# Side-chain swaps in a nanobody against a Halobacillus 2'-5' RNA ligase family protein

The target is a 2'-5' RNA ligase family protein from Halobacillus, and the binder is a nanobody, numbered sequentially along its chain. Every structure and outcome here is computed, not measured in a laboratory.

Target sequence: MSRTVGVATLLSGEEKLEVLTYWNMFEIDFNSTGVQSFDSPNFGYQGGTCEDAASLKKDLEQLWAAHPSFEVNVDGFGYFEEPSPVVYLKIEKNERLAALHKDVHQLLEQHCENLFALYAPDQWVPHITLAMGDISPEDIQIFKKEYHNHAPAFTQKVDHLALVEFKKDGRVELL

Starting nanobody: QVQLQESGGGLVQPGGSLRLSCAASGTFRSYNGLGWYRQAPGKERELVASILGDGSTDYAESVEGRFTISRDNVKNTLYLQMNSLKPEDTAMYYCRDFLTRSWGQGTQVTVSS

Backbone model:
């Protein structure tokens, strides 16, 4: 059975609470809830169409077992304009994160088709999404003006990989 | 800007109770996530309890079942009800606004016989 899947790290602790506060702010001030299709704040490594998600999950667990835990720096707001507006927190790509991403990408090439083009190693911009899917460019300009003096910064531990499924109804479900 | 002011700390015997308050003012909004942190001498500041704008709460394992976080959006006040206090709960307690990253000045809790 063909399923659209993704590999991510889920946030926890104080960093999760900070991001969820932004998700709530975007809902109340901008009527934007697109990011809440995910249950929890996260950042993604790659995704694609997979016929055997159970086999992929097994190999993903083995891949992670070979990687020691590490930290990444999250520093400031970023914005995508195409294909649609996104507000996010920037993740600095260090050598450990780049190596993990490469390994995850190669694993998904073995298990999946139609990998996400923007998550290929030469295209990947690691990020934590704050708003997507239902935010306008005008809303982003209002956000920028109001939050121009904010510079969120923290370290985020990378201590697991999670497999998710993108459901046809728009929900994203942890597998 | 958000300004945060803690109160309600003090000296209490083991097994006792205290209720901390954190008054929020300035540009405070109901969706701001709020938390209580504590810092014991020689230790790092740790998150004790949090409450998000949707009312959901979370607790550190060391205080779960003994502490209760709540908020009053009419009064713009965050509370921490601390029951069954232990000497290990002795610390300076701080409130924090996660949206603006603001901290209060702290209120001392001392649990001693």
């Amino acid at each position: 059975m063909s399923r659209t899947v993704g590999v991510a790290t889920l946030l926890s602790g104080e960093e999760k609470l900070e991001v969820l506060t932004y998700w709530n702010m975007f809902e109340i001030d901008f009527n934007s809830t697109g990011v809440q299709s995910f249950d929890s704040p996260n950042f993604g490594y790659q995704g694609g169409t997979c016929e055997d998600a159970a086999s992929l999950k097994k190999d993903l667990e083995q891949l992670w077992a070979a990687h020691p835990s590490f930290e990444v720096n999250v520093d400031g707001f970023g914005y995508f304009e195409e294909p649609s507006p996104v507000v996010y927190l920037k993740i600095e790509k260090n050598e450990r994160l780049a190596a993990l991403h490469k390994d995850v990408h190669q694993l998904l090439e073995q298990h999946c088709e139609n990998l996400f083009a923007l998550y290929a190693p030469d295209q990947w911009v690691p990020h934590i999404t704050l708003a997507m899917g239902d935010i306008s460019p005008e809303d982003i300009q209002i956000f920028k003006k109001e939050y121009h003096n904010h510079a969120p910064a923290f370290t985020q531990k990378v201590d697991h990989l999670a497999l998710v499924e993108f459901k046809k109804d728009g929900r994203v479900e942890l597998l | 800007q958000v300004q945060l002011q803690e109160s309600g700390g003090g000296l209490v015997q083991p097994g006792g109770s205290l209720r901390l308050s954190c008054a929020a003012s300035g540009t405070f909004r109901s969706y701001n996530g709020l938390g209580w942190y504590r810092q014991a001498p020689g230790k790092e500041r740790e998150l004790v309890a949090s409450i998000l704008g949707d009312g959901s709460t979370d607790y550190a394992e060391s205080v779960e079942g003994r502490f209760t976080i709540s908020r009053d959006n009419v009064k713009n006040t965050l509370y921490l009800q601390m029951n069954s206090l232990k000497p290990e709960d002795t610390a300076m307690y701080y409130c924090r606004d996660f949206l603006t990253r603001s901290w209060g000045q702290g209120t001392q809790v001392t649990v001693s016989s």

The nanobody lies across a largely helical face. In CDR1, Arg29 forms salt bridges with target Asp29 and Glu146, while Tyr31 rests against target Asn24, Met25, Ile28 and Asp29. Framework Tyr37 hydrogen-bonds to target Glu14. Leu52 of CDR2 and Phe98 and Leu99 of CDR3 supply nonpolar contact. Thr100 meets target His150, and Arg101 pairs with target Glu18.

Each candidate is built on the incumbent, the best design so far, and compared with it.

## L52P

The binder is changed by L52P, and the prediction is severely impaired binding. Leu52 covers target Leu17 and Leu20, whereas the proline candidate finds no reliable placement. Proline probably reaches less of this nonpolar patch and may distort CDR2.

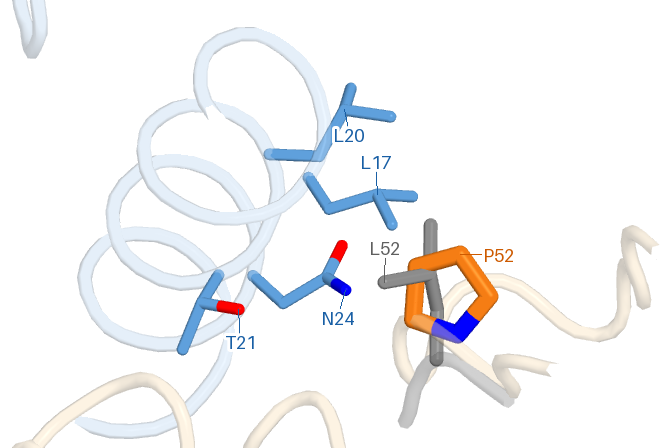
L52P near target Leu17, Leu20, Thr21 and Asn24, with the old side chain gray, the new one orange and target residues blue. Throughout, dashed lines are the polar contacts of just the one model drawn; the discussion ignores those that don't recur across predictions.

## L99Y

The L99Y variant is predicted to be a far worse binder than the incumbent. Leu99 nestles among target Thr21, Tyr22 and Tyr147. With tyrosine the complex becomes uncertain, suggesting too little room for a hydroxyl-tipped ring.

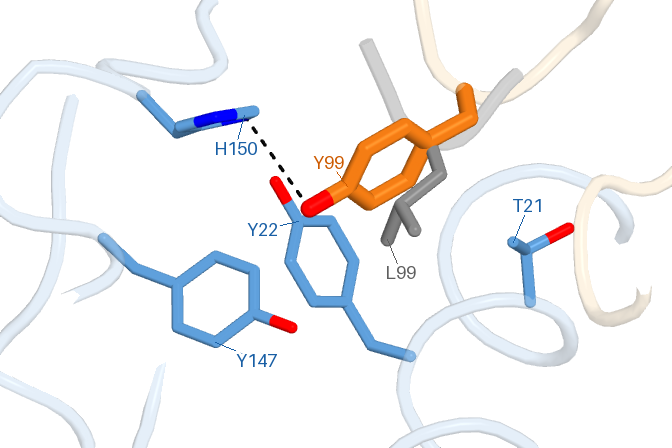
L99Y beside target Thr21, Tyr22, Tyr147 and His150.

## S50A/R96K

The S50A/R96K form is expected to grip more tightly, and becomes the incumbent. In CDR2, Ser50 only grazes target Leu17, but Ala50 settles against it, a methyl group suiting a leucine neighbor. In CDR3, Arg96 brushes target Glu14, while Lys96 has no stable partner here. Binder Leu47 gains contact with Glu14. Neither swap can be credited alone.

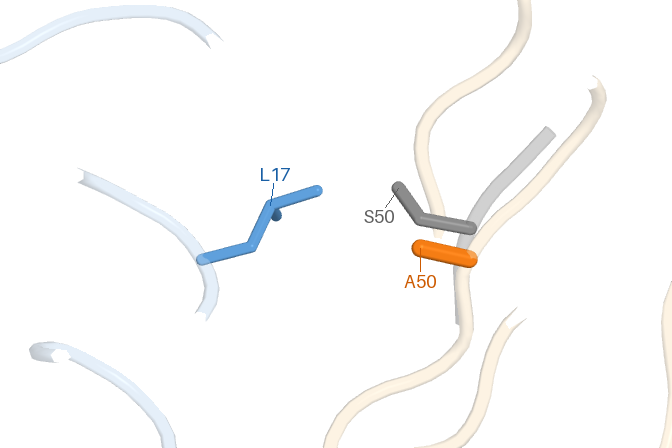
S50A beside target Leu17.

## F98Y/L99E

As modelled, F98Y/L99E is a heavy loss for binding. Phe98 lies against target Leu17 and Thr21, next to Leu99 in its niche, and the candidate has no dependable arrangement. Burying glutamate's charge is a plausible cost, though the added hydroxyl at 98 may contribute.

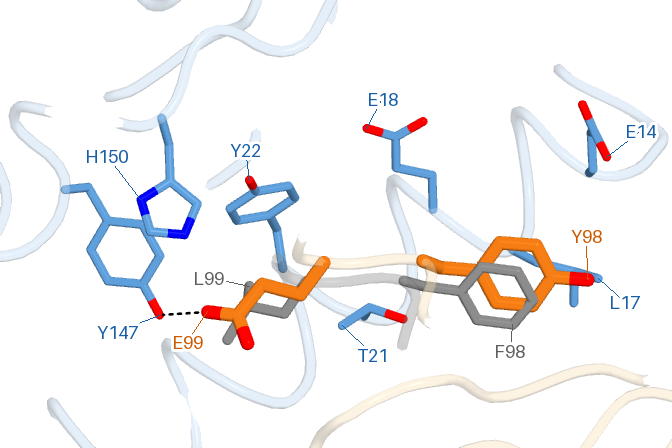
F98Y/L99E amid target Glu14, Leu17, Glu18, Thr21, Tyr22, Tyr147 and His150.

## R29Q/L99P

With R29Q/L99P comes a large predicted impairment. Glutamine cannot reproduce Arg29's salt bridge to target Asp29, and proline replaces a well-seated leucine while constraining CDR3. Either could explain why no convincing complex emerges.

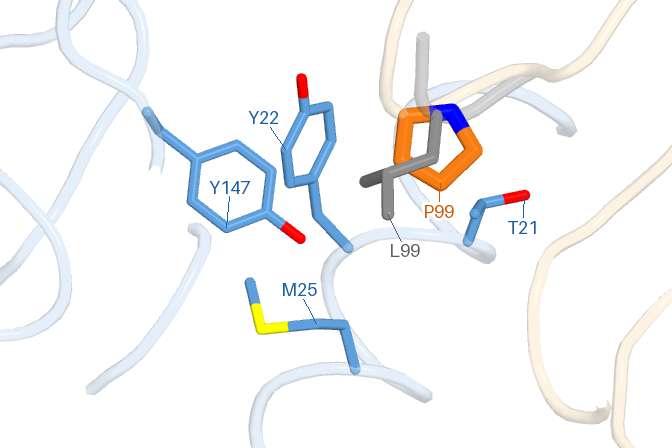
L99P beside target Thr21, Tyr22, Met25 and Tyr147.

## L99I

L99I gives a better predicted binder and is carried forward. Isoleucine meets the same target residues as leucine: Thr21, Tyr22 and Tyr147. The contacts leave the gain unexplained, though branching nearer the backbone may improve the fit.

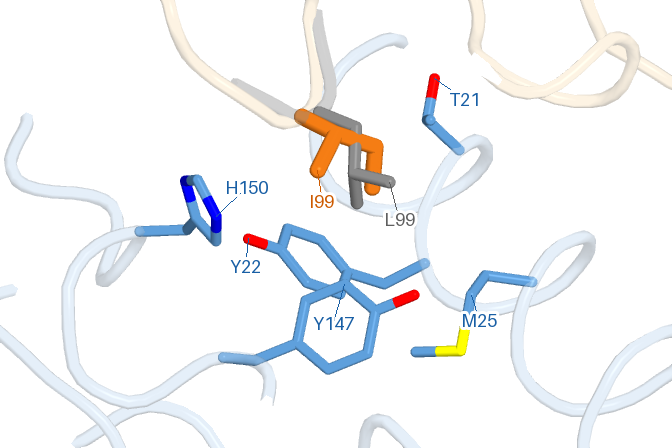
L99I beside target Thr21, Tyr22, Met25, Tyr147 and His150.

## N32I

The N32I form holds the target more tightly in the prediction and takes over as incumbent. Asn32 in CDR1 skims target Thr21, whereas Ile32 lies against Thr21, Asn24 and Met25, whose exposed carbon surfaces probably favor a nonpolar partner.

Other contacts shift too. Binder Phe28 gains target Tyr147 and His150, and the Gly53 backbone hydrogen-bonds to target Asn24. Arg29 gives up its bridge to target Glu146, and Tyr31 leaves target Ile28.

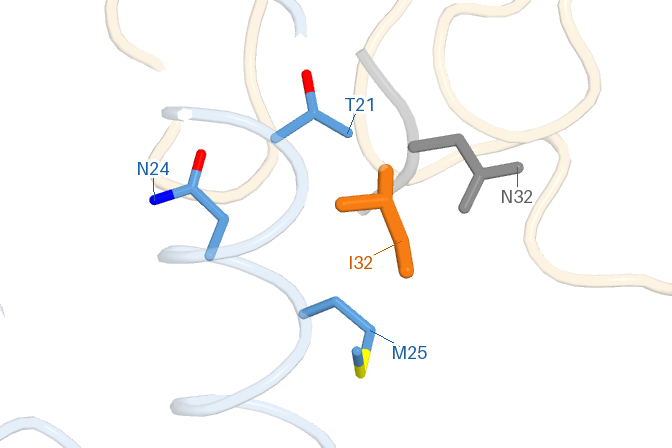
N32I beside target Thr21, Asn24 and Met25.

## F28Y/D54N

F28Y/D54N amounts to a predicted loss. Phe28 touches target Glu146, Tyr147 and His150, but Tyr28 lets go of Tyr147. In CDR2, Asn54 hydrogen-bonds to target Asn24, which Asp54 scarcely reaches, while Leu52 loses target Leu17. The new polar bonding apparently fails to repay the lost packing.

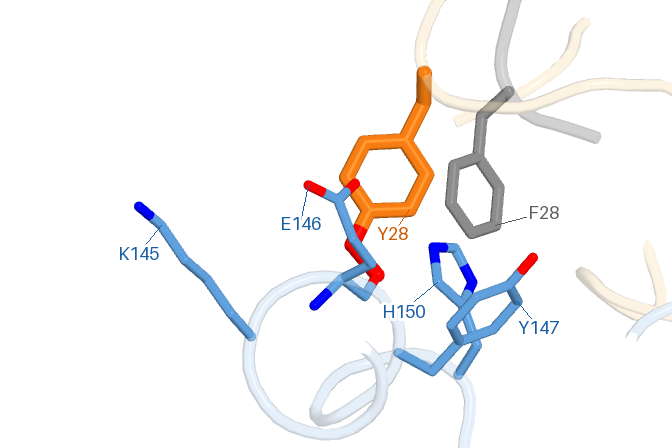
F28Y beside target Lys145, Glu146, Tyr147 and His150.

## K96T/F98V

Changing the binder by K96T/F98V sharply impairs computed binding, leaving its position unresolved. In the incumbent, Lys96 now forms a salt bridge with target Glu14, and Phe98 covers target Leu17 and Thr21. Threonine lacks the charge and valine the reach, and either deficit may matter.

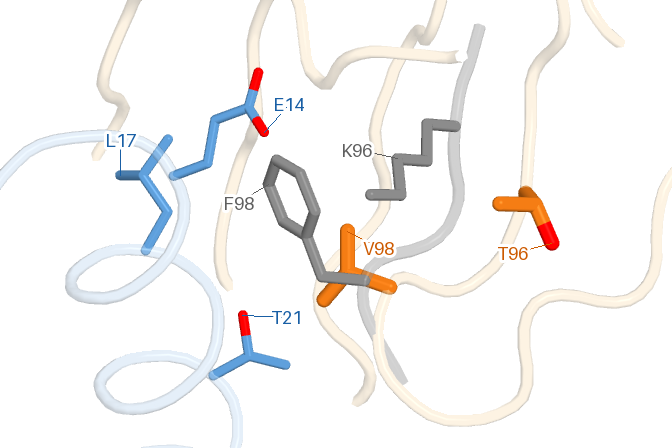
K96T/F98V beside target Glu14, Leu17 and Thr21.

## R29N

The R29N variant is expected to bind less well than the incumbent. Arg29 pairs with target Asp29, while the shorter, neutral asparagine makes no lasting contact. Made alone, this swap suggests that the salt bridge is useful.

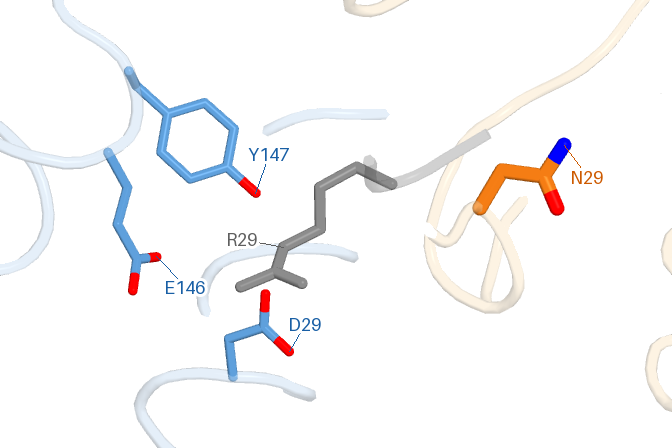
R29N near target Asp29, Glu146 and Tyr147.

## R29L/G33F

The R29L/G33F form has a far weaker modelled grip and no trustworthy placement. Leucine removes the charge facing target Asp29. Gly33 in CDR1 just reaches target Thr21, so a phenyl ring there may crowd the helix.

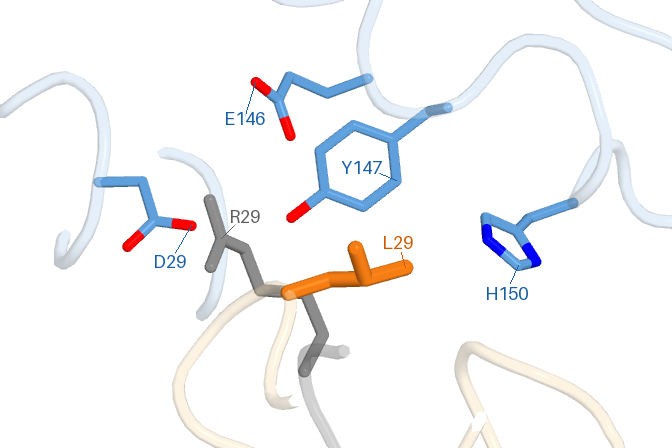
R29L near target Asp29, Glu146, Tyr147 and His150.

## S30P/Y31F

S30P/Y31F is a predicted gain, and both swaps are kept. Neither Ser30 nor, by now, Tyr31 holds a stable target contact. Pro30 only brushes target Tyr147, and Phe31 remains without a partner. Ile99 adds target Met25, while Thr100 loses target His150. Direct contacts explain little, but proline may steady CDR1 in a favorable shape.

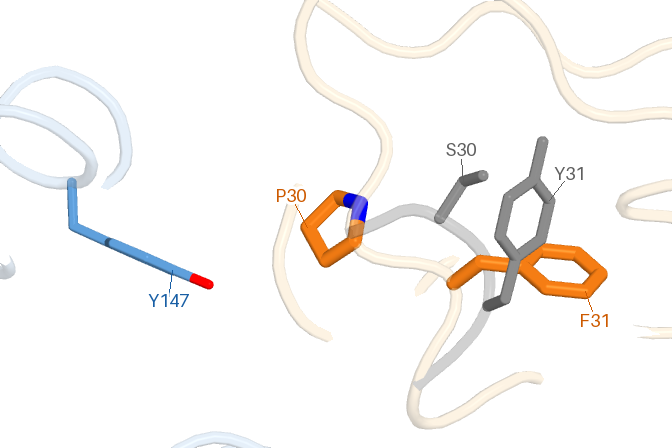
S30P/Y31F with target Tyr147.

## F28Y/G33L

After F28Y/G33L, predicted binding is badly impaired and the complex ill defined. Tyrosine adds a hydroxyl to the ring facing target Tyr147 and His150, and leucine adds bulk near target Thr21. Crowding at 33 is again plausible, but both candidates with Tyr28 also fare poorly.

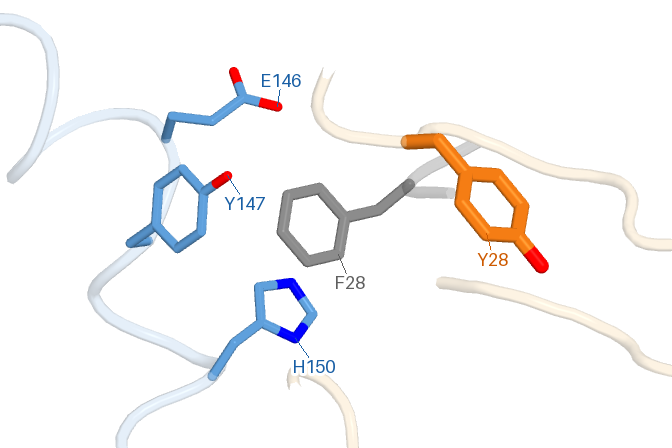
F28Y near target Glu146, Tyr147 and His150, with the variant laid onto the earlier design's pose.

## K96R

K96R is predicted to bind about as well as the incumbent, which stays. Both lysine and arginine form a salt bridge with target Glu14, so either long, positive side chain appears to serve.

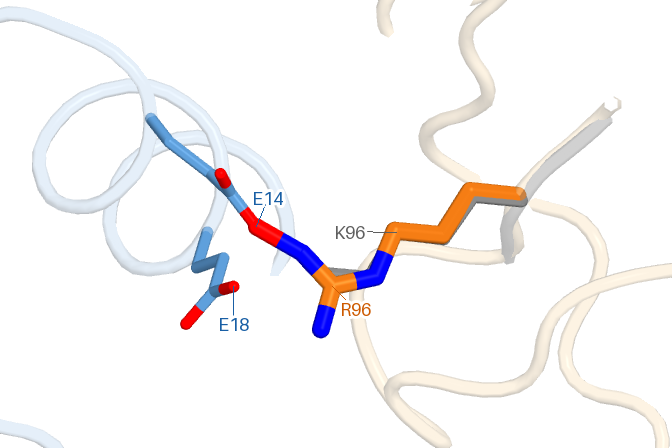
K96R beside target Glu14 and Glu18.

## D54S

The D54S form grips about as tightly in the model, so Asp54 remains. Aspartate lies at the fringe of target Asn24, and the serine candidate makes a backbone hydrogen bond to it. As with Asn54, extra bonding here accompanies no predicted improvement.

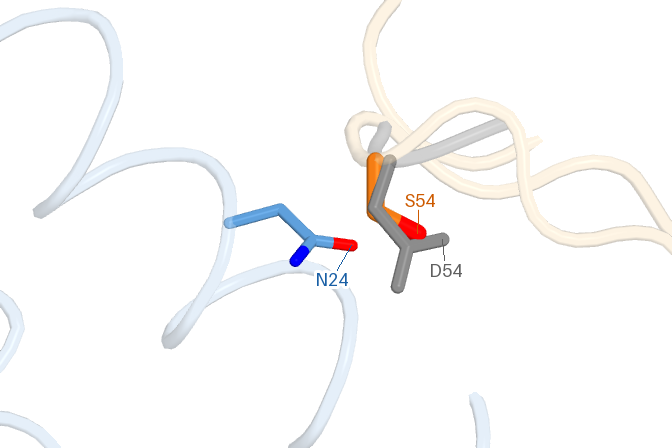
D54S beside target Asn24.

## F28I

By prediction, F28I is a loss for binding. Phe28 rests against target Tyr147 and His150, but isoleucine holds neither. Binder Arg29 and Thr100 pick up those respective partners, while Ile99 loses target Met25. A flat ring seems to suit these aromatic neighbors better than a branched chain.

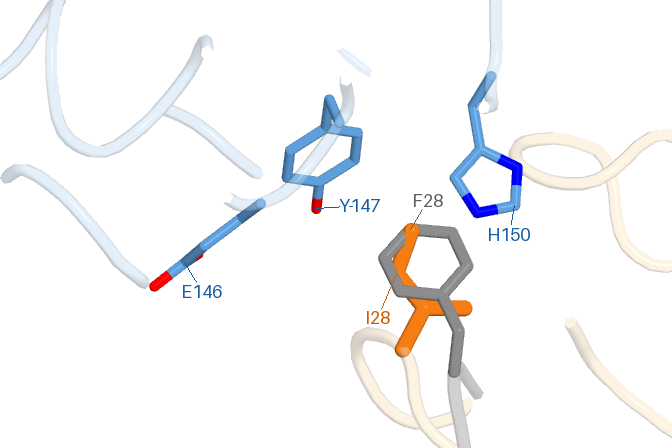
F28I near target Glu146, Tyr147 and His150.

## F28L/G33N

The binder is changed by F28L/G33N, and a steep decline in predicted binding follows, with no credible placement. Leucine removes the ring facing target Tyr147 and His150, and asparagine adds a side chain near target Thr21. Every replacement of Gly33 accompanies a large loss, though none is tested alone.

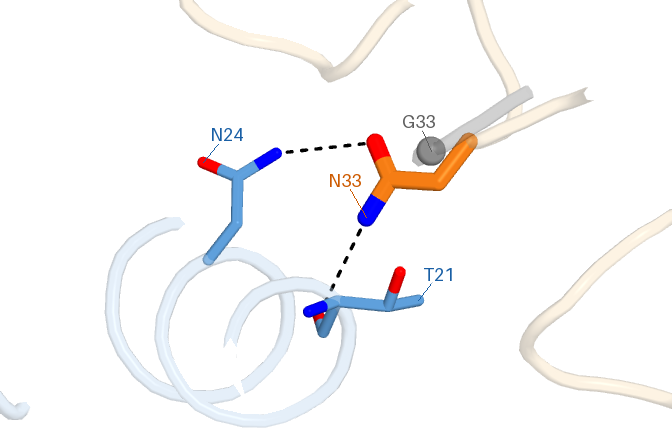
G33N beside target Thr21 and Asn24.

## The final design

The best design carries S30P/Y31F/N32I/S50A/R96K/L99I. Its interface is modelled with confidence, and its predicted binding is far better than that of the start.

Final nanobody: QVQLQESGGGLVQPGGSLRLSCAASGTFRPFIGLGWYRQAPGKERELVAAILGDGSTDYAESVEGRFTISRDNVKNTLYLQMNSLKPEDTAMYYCKDFITRSWGQGTQVTVSS

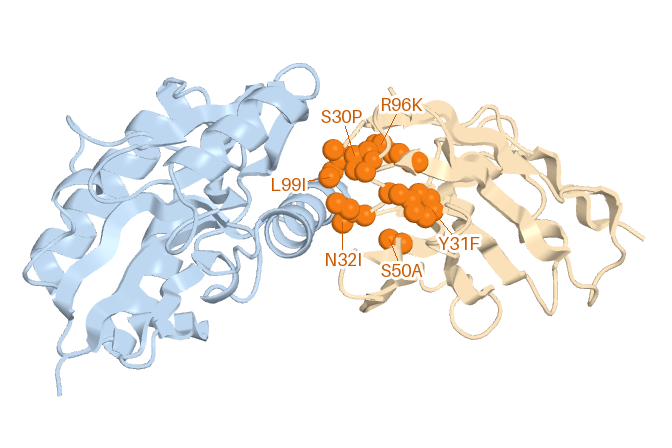
The final complex, with the target pale blue, the binder pale orange and side chains that differ from the start as orange spheres.

## What this target wants

The predictions favor nonpolar cover along the target helix from Leu17 to Met25. Binder Leu52 and Phe98 lie over its Leu17 end, Ile32 covers Thr21, Asn24 and Met25, and Ile99 fits among Thr21, Tyr22, Met25 and Tyr147. Binder position 28 does best with phenylalanine against target Tyr147 and His150. Ala50 and the Pro30/Phe31 pair are supported only as parts of double swaps.

Around this core, the target's acids favor positive partners: lysine or arginine at 96 for Glu14, Arg101 for Glu18, and arginine at 29, although its bridge to Asp29 is not an established contact in the final model. Binder Tyr37 hydrogen-bonds to target Glu14, and the backbone of binder Gly53 to target Asn24.

The predictions argue against proline at 52, tyrosine at 99, isoleucine at 28 and asparagine at 29. On the weaker evidence of paired swaps, they also discourage charge or proline at 99, replacing Phe98, and any side chain at 33. Extra hydrogen bonds from position 54 show no predicted benefit.